The target is the death domain of the nuclear factor NF-kappa-B p100 subunit from Xenopus laevis.

Target sequence: VNVLALETNTVQRLEKLLNEGQTGADWTELASRLRLQSLVETYKNTSSPTESLLRNYELAGGNLKELINTLQSMGLNEGVELLCKSE

Starting minibinder sequence: VGEYRAVIQSNIDNNPEGFAQVIADRAESAGGPSPAMVAKLREIRDIVRDKLKTDPKAKVVLDTVERLIKLLQ

The predicted pose of the binder on its target:
Amino acid sequence: VNVLALETNTVQRLEKLLNEGQTGADWTELASRLRLQSLVETYKNTSSPTESLLRNYELAGGNLKELINTLQSMGLNEGVELLCKSE
Amino acid sequence: VGEYRAVIQSNIDNNPEGFAQVIADRAESAGGPSPAMVAKLREIRDIVRDKLKTDPKAKVVLDTVERLIKLLQ
Repeated sequence: VNVLALETNTVQRLEKLLNEGQTGADWTELASRLRLQSLVETYKNTSSPTESLLRNYELAGGNLKELINTLQSMGLNEGVELLCKSE
Repeated sequence: VGEYRAVIQSNIDNNPEGFAQVIADRAESAGGPSPAMVAKLREIRDIVRDKLKTDPKAKVVLDTVERLIKLLQ
């Protein structure tokens, strides 16, 4: 059990923003900013790179505040809104 | 809950050294003793110990997790 545990629906909505996001605002950029870049090639070959990234972030003890701040810095306001409402 | 086990097993299958590095980087960012991080690392440790029974690649992850538990408790 971990402190950050994103609901499946929240993850699914983030997938729409990040799996096919623009360069500099996609799941690979998010992974780099969260210091998860060494696993990017592993996530690339999954059915949902965003889900894999987020579950690994949760598993590694990532917190919600850092995730929200990171999405905001990437200009992903819809992602920020999704996370703020889920909390 | 089962999702964490599958994630850990996949990381060990595909990039155990990268997984160990990610855990260490995130845990060290805590900046000192962290009971919450230790609790999470203990959960990870139990799953990794189980994986090690069938996959020696799990050893680097287990060694890293155990070292971090000692550091952060």

All structures and all shifts in binding described here are computed predictions, not measurements.

## Candidate 1

Arg26Met + Ser29Tyr is predicted to loosen the binder's hold relative to the starting design. On binder helix 2, Arg26 forms a salt bridge with target Glu66, hydrogen-bonds to the backbone of target Leu34, and rests against target Arg35, Tyr57 and Ala60. Binder Ser29 hydrogen-bonds to target Arg35. The variant cannot be placed reliably on the target. Losing arginine's polar contacts is a plausible cause, though the tyrosine may contribute.

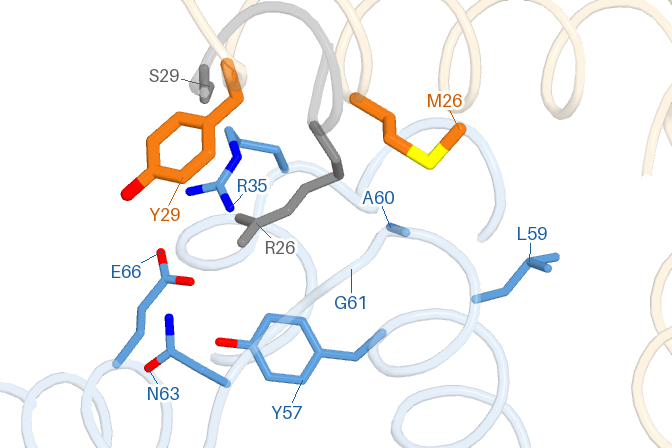
Arg26Met + Ser29Tyr near target Arg35, Tyr57 and Glu66, with old side chains gray, new ones orange and target residues blue. Only one of the repeated predictions is pictured each time, with dashes for its possible hydrogen bonds; the text follows the consensus of the predictions, so the two can differ.

## Candidate 2

The Asn14Met + Lys40Thr variant is expected to bind about as strongly as the start, and is not kept. Met14 settles against target Thr42, which asparagine only grazes, while binder position 40 makes marginal contact as either lysine or threonine. Binder Tyr4 and Asn11 gain contacts and binder Asn15 loses its packing against target Leu39, with no net benefit.

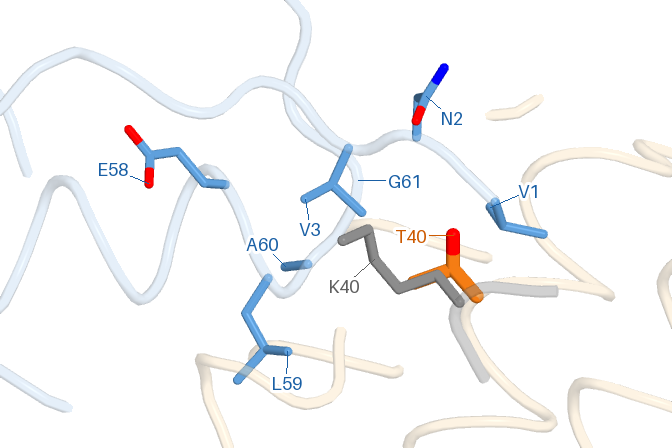
Lys40Thr beside target Val1, Val3, Glu58 and Leu59.

## Candidate 3

With Asn14Leu + Phe19Thr, the binder's modelled grip is far worse than that of the start. Binder Phe19 lies against target Leu59, as do binder Tyr4, Ile8 and Ile44. The variant has no dependable pose. A small, polar threonine probably leaves a gap in this hydrophobic cluster, although its effect is not separated from that of Leu14.

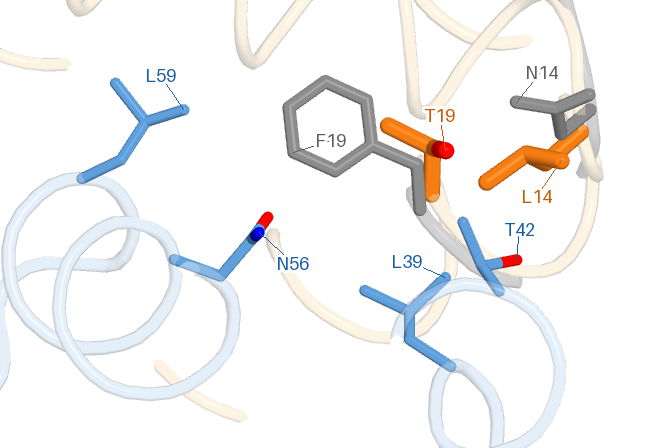
Asn14Leu + Phe19Thr laid onto the earlier pose, near target Leu39, Thr42, Asn56 and Leu59.

## Candidate 4

Glu43Val leaves predicted binding about as good as before, so the starting design stays. Neither side chain at this helix 3 position keeps contact with the target. A salt bridge appears between binder Asp25 and target Arg35 without shifting the outcome.

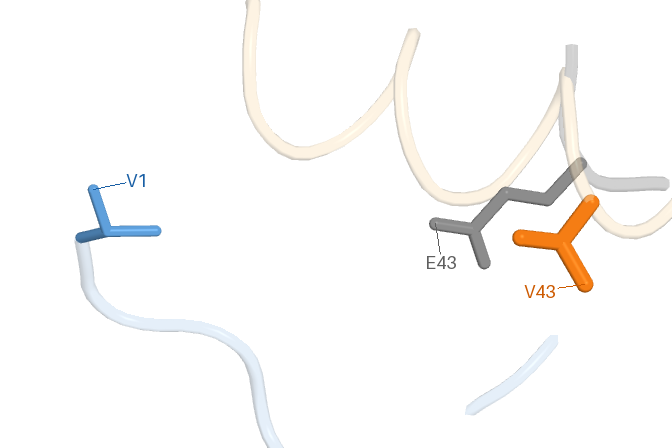
Glu43Val with target Val1.

## Candidate 5

Once Asn11Ser + Glu43Ile is introduced, binding is expected to decrease relative to the start. Binder Asn11 hydrogen-bonds to target Asn56 beforehand, and the variant's placement is uncertain. Since position 43 tolerates valine, the serine is the likelier cause, perhaps because it fills too little space.

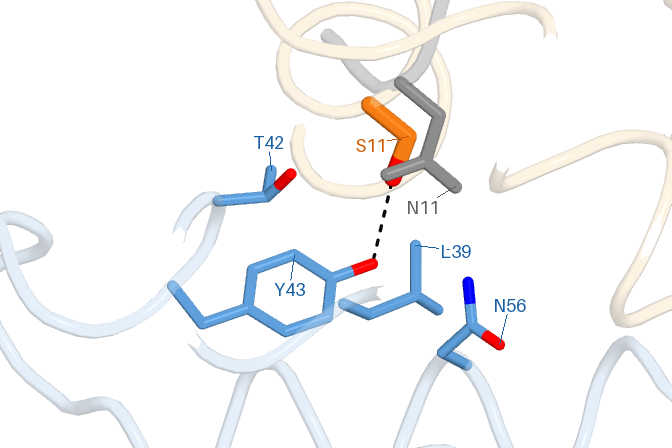
Asn11Ser among target Leu39, Thr42, Tyr43 and Asn56.

## Candidate 6

Ile23Leu + Lys40Arg makes the computed hold far tighter than that of the start, and both changes are carried forward. Where Lys40 only skims the surface, Arg40 hydrogen-bonds to the backbone of target Glu58 and Leu59. Its guanidinium group is well suited to donating such bonds to carbonyl oxygens. Leu23 comes into light contact with target Ala60, and binder Asn15 gains a hydrogen bond to target Thr42. The arginine looks like the larger contributor, but neither change is tested alone.

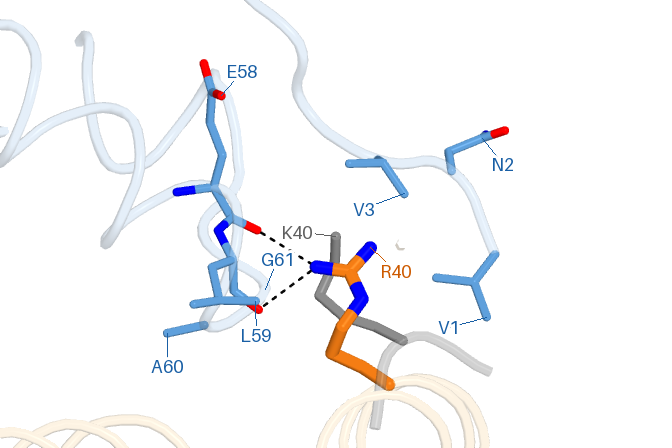
Lys40Arg beside target Val3, Glu58, Leu59 and Ala60.

## Candidate 7

The Arg26Lys variant is predicted to bind far less strongly than the best design so far. Lysine keeps the salt bridge to target Glu66 and the contact with target Ala60. It loses the hydrogen bond to the target's Leu34 backbone and the packing against target Arg35, Leu36 and Tyr57. Positive charge alone seems insufficient at a site that uses arginine's reach and broad, flat tip.

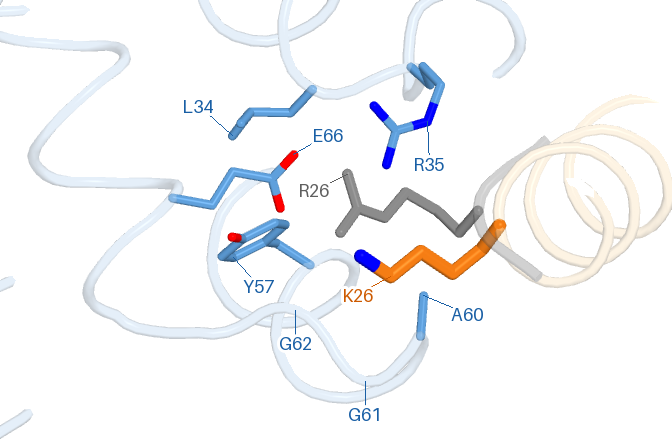
Arg26Lys among target Leu34, Arg35, Tyr57, Ala60 and Glu66.

## Candidate 8

With Tyr4Lys + Gly18Phe, the binder is expected to grip far worse than the best design so far. Binder Tyr4 covers target Glu58 and Leu59, while binder Gly18 brushes target Ser38 and Leu39. No reliable pose emerges for the variant. Removing the ring at position 4 may cost packing, and adding one at position 18 may crowd the target helix.

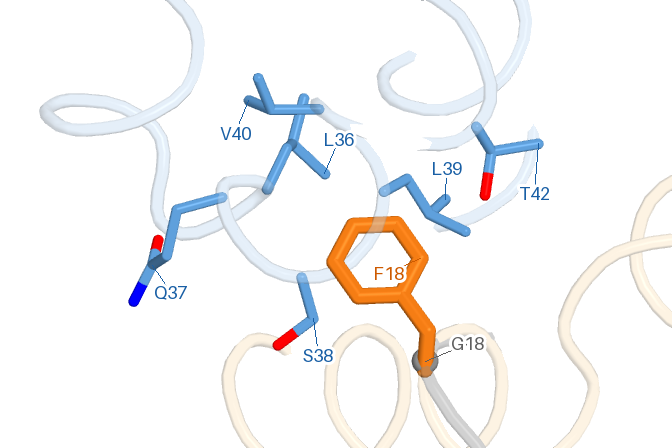
Gly18Phe laid onto the earlier pose, near target Ser38, Leu39 and Thr42.

## Candidate 9

Asn11Val + Ser29Leu yields a stronger predicted binder, which becomes the best design so far. Val11 gives up the hydrogen bond to target Asn56 for light contact with target Leu39, Tyr43 and Asn56. Leu29 lies along target Arg35 instead of hydrogen-bonding to it. Elsewhere, binder Val7 meets target Leu59 and the backbone of binder Gly18 bonds to target Ser38. Binder Arg26 no longer sits near the like charge of target Arg35, though it loses contact with target Leu36, and binder Arg40 loses its bond to target Leu59. Nonpolar packing and reduced repulsion may outweigh these losses, but the credit cannot be divided between the changes.

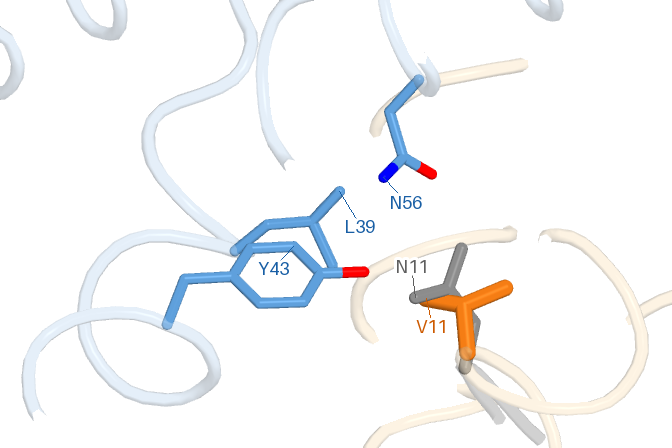
Asn11Val beside target Leu39, Tyr43 and Asn56.

## Candidate 10

Once Gly18Leu is made, binding is expected to fall far below that of the best design so far. The glycine's backbone hydrogen-bonds to target Ser38, whereas the leucine variant finds no convincing placement. The helices probably approach too closely here to admit a bulky side chain, which also fits the result with Phe18.

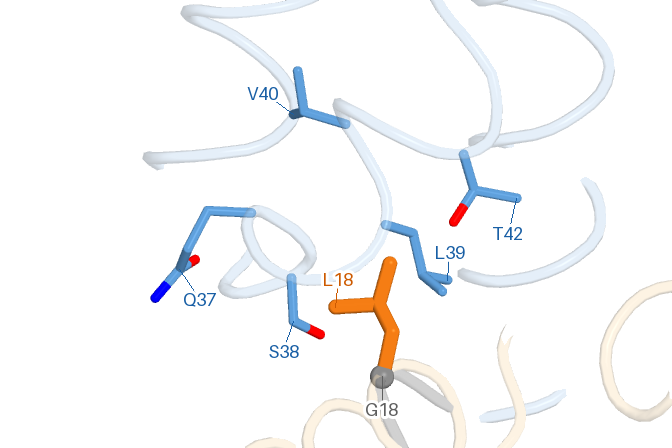
Gly18Leu laid onto the earlier pose, near target Gln37, Ser38 and Leu39.

## Candidate 11

Tyr4Gln + Leu23Glu leaves the modelled hold far looser than that of the best design so far. Binder Tyr4 and Leu23 rest on target Leu59 and Ala60, respectively, and the variant's pose is too uncertain to show new contacts. Both changes would put polar groups against a nonpolar patch, so either could be responsible.

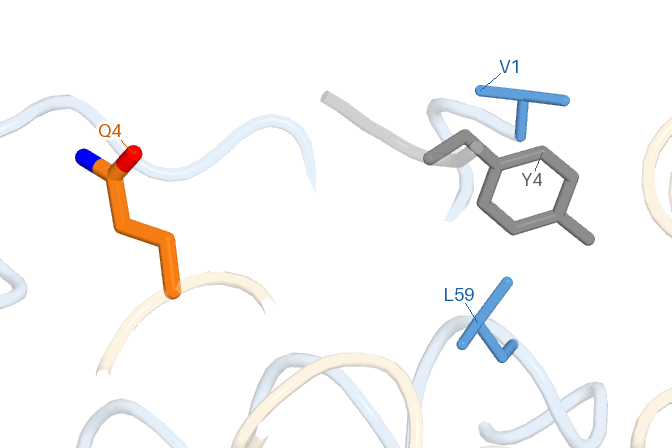
Tyr4Gln laid onto the earlier pose, with target Val1 and Leu59.

## Candidate 12

The Tyr4Asn + Leu29Glu variant is predicted to bind far more weakly than the best design so far. Glu29 keeps the packing against target Arg35 and adds a salt bridge to it, and Asn4 still reaches target Leu59. However, the bond from binder Gly18 to target Ser38 disappears. Asparagine may be a poor substitute for an aromatic ring, and the new charge pair does not rescue the combination.

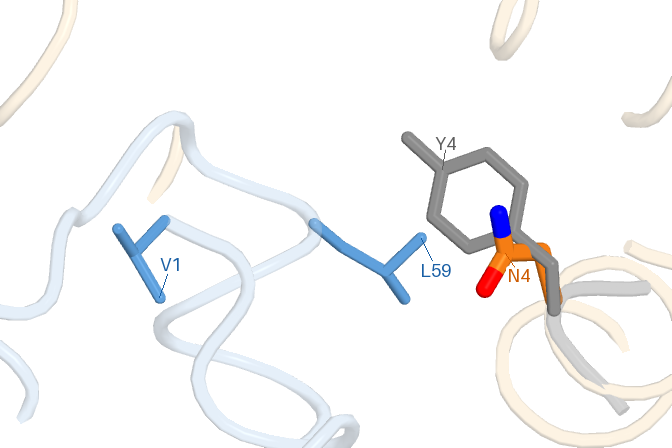
Tyr4Asn with target Val1 and Leu59.

## Candidate 13

With Val1Ser, the binder's computed grip is far better than that of the best design so far, and the change is carried forward. The binder's first residue has no lasting target contact as either valine or serine. The differences lie elsewhere: binder Arg40 now packs against target Val3 and hydrogen-bonds to the backbone of target Leu4, while binder Asn15 loses its packing against target Leu39. An indirect effect is possible, but the contacts do not explain how serine produces it.

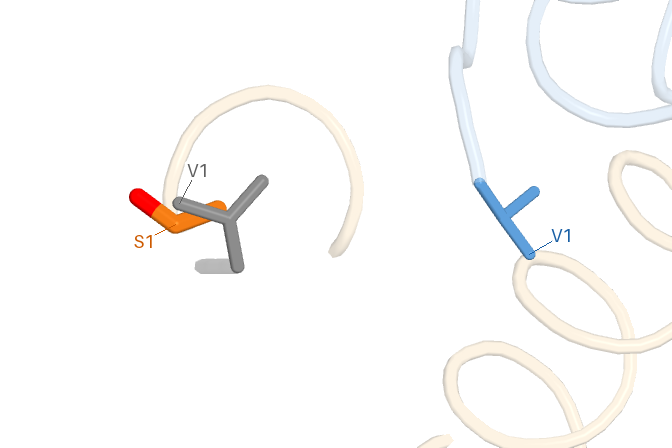
The binder's Val1Ser with the target's own Val1.

## Candidate 14

Once Asn14Thr + Asn15Tyr is introduced, binding is expected to drop sharply from the new best design. Binder Asn14 hardly meets target Thr42, but Asn15, in the loop after helix 1, packs against that threonine and hydrogen-bonds to it and to the backbone of target Ser38. The variant has no trustworthy pose. Tyrosine probably cannot reproduce this compact polar arrangement, though Thr14 may share the blame.

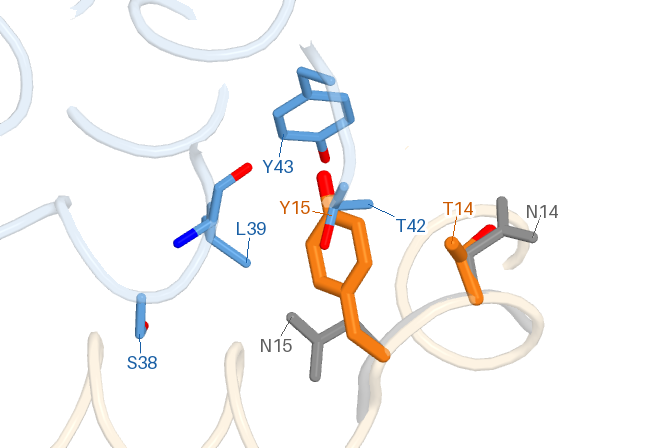
Asn14Thr + Asn15Tyr laid onto the earlier pose, near target Ser38, Leu39, Thr42 and Tyr43.

## Candidate 15

Asn14Met + Leu29Tyr leaves the predicted hold looser than that of the best design so far. Both side chains extend their contacts, Met14 to target Thr42 and Tyr43, and Tyr29 to target Glu66 as well as Arg35. Meanwhile binder Gly18 loses its bond to target Ser38, and binder Arg40 lets go of target Val3 and Leu4. The extra bulk may shift the binder away from more valuable interactions.

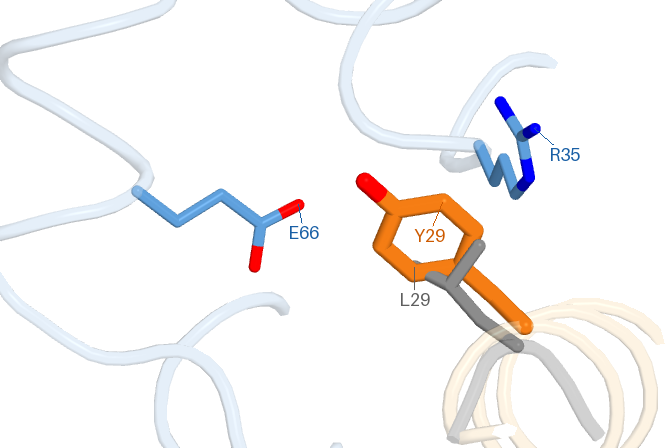
Leu29Tyr beside target Arg35 and Glu66.

## Candidate 16

The Tyr4Glu + Asn15Asp variant is expected to bind far less strongly than the best design so far. Tyr4 packs against target Arg55, Glu58 and Leu59 and hydrogen-bonds to that glutamate, whereas Glu4 retains only the leucine contact. Asp15 loses the hydrogen bonds to target Ser38 and Thr42, and binder Gly18, Phe19 and Arg40 also shed contacts. Glu4 may be repelled by target Glu58, and an aspartate side chain cannot donate hydrogen bonds as asparagine does, so both changes are suspect.

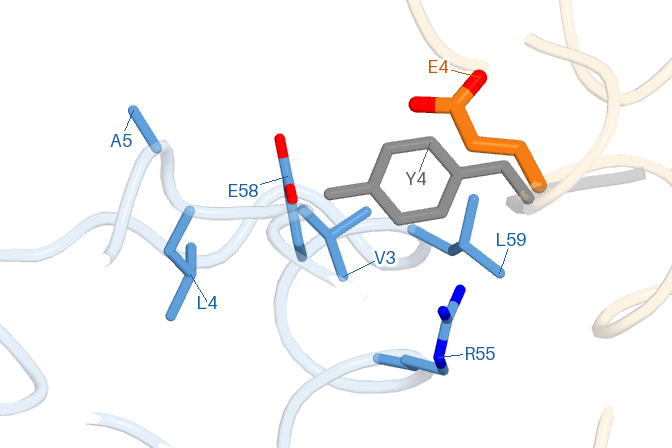
Tyr4Glu near target Val3, Arg55, Glu58 and Leu59.

## Candidate 17

With Leu23Tyr + Arg26Asp, the modelled grip is far worse than that of the best design so far. Both original residues touch target Ala60, and Arg26 also engages target Leu34, Tyr57 and Glu66. The variant cannot be positioned with confidence. Aspartate probably replaces attraction to that glutamate with repulsion, and tyrosine may be too large for position 23.

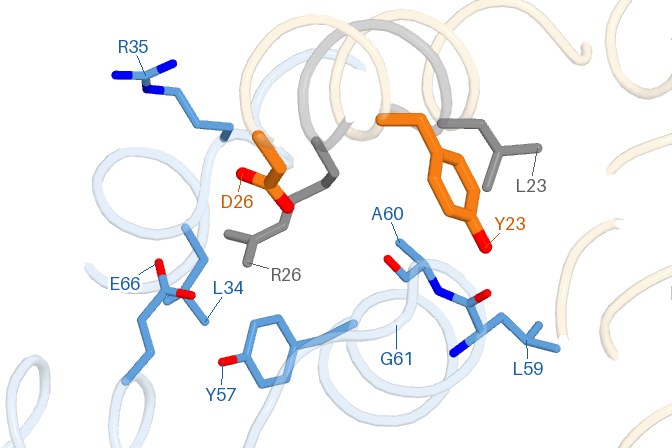
Leu23Tyr + Arg26Asp laid onto the earlier pose, near target Leu34, Tyr57, Ala60 and Glu66.

## The best design and what the target favors

The highest-ranked design is candidate 13, which carries Val1Ser + Asn11Val + Ile23Leu + Ser29Leu + Lys40Arg. It is predicted to bind far better than the start, and its interface is modelled with confidence.

Final sequence: SGEYRAVIQSVIDNNPEGFAQVLADRAELAGGPSPAMVARLREIRDIVRDKLKTDPKAKVVLDTVERLIKLLQ

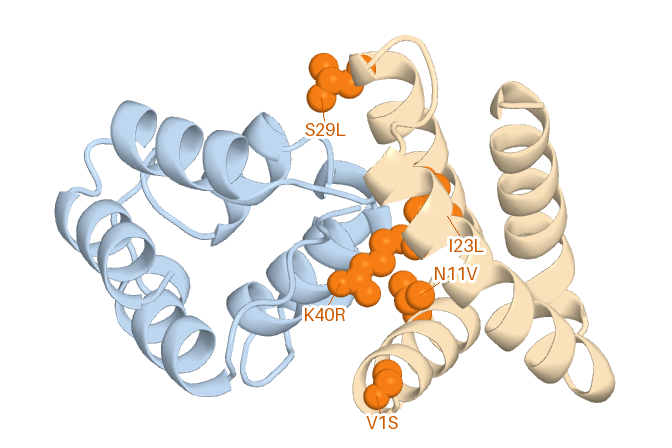
The final complex, with the target pale blue, the binder pale orange and side chains that differ from the start as orange spheres.

The predictions favor a hydrophobic enclosure around target Leu59, built from binder Tyr4, Val7, Ile8, Phe19 and Ile44. Binder Leu23 and Met37 extend it over target Ala60, and binder Val22 covers target Leu36 and Leu39. Every candidate with a polar or charged replacement at binder position 4, 19 or 23 fares far worse, although each carries a second change.

Around this core, the predictions favor particular polar groups. Binder position 26 needs arginine to span target Glu66 and the Leu34 backbone, and even lysine falls far short. Arginine also appears to suit position 40, where it bonds to the target backbone. Asparagine at position 15 and glycine at position 18 fit closely against the target helix bearing Ser38 and Thr42. Valine at 11 and leucine at 29 are favored as a pair, and serine at 1 is favored for reasons that remain unclear.

The predictions argue against bulk at binder position 18 and, less directly, against acidic residues at 4, 15, 23 and 26. The changes tried at 14 and 43 bring no evident gain. Added packing or a new salt bridge at the edge of the interface is not favored when the bond between binder Gly18 and target Ser38 is lost along the way.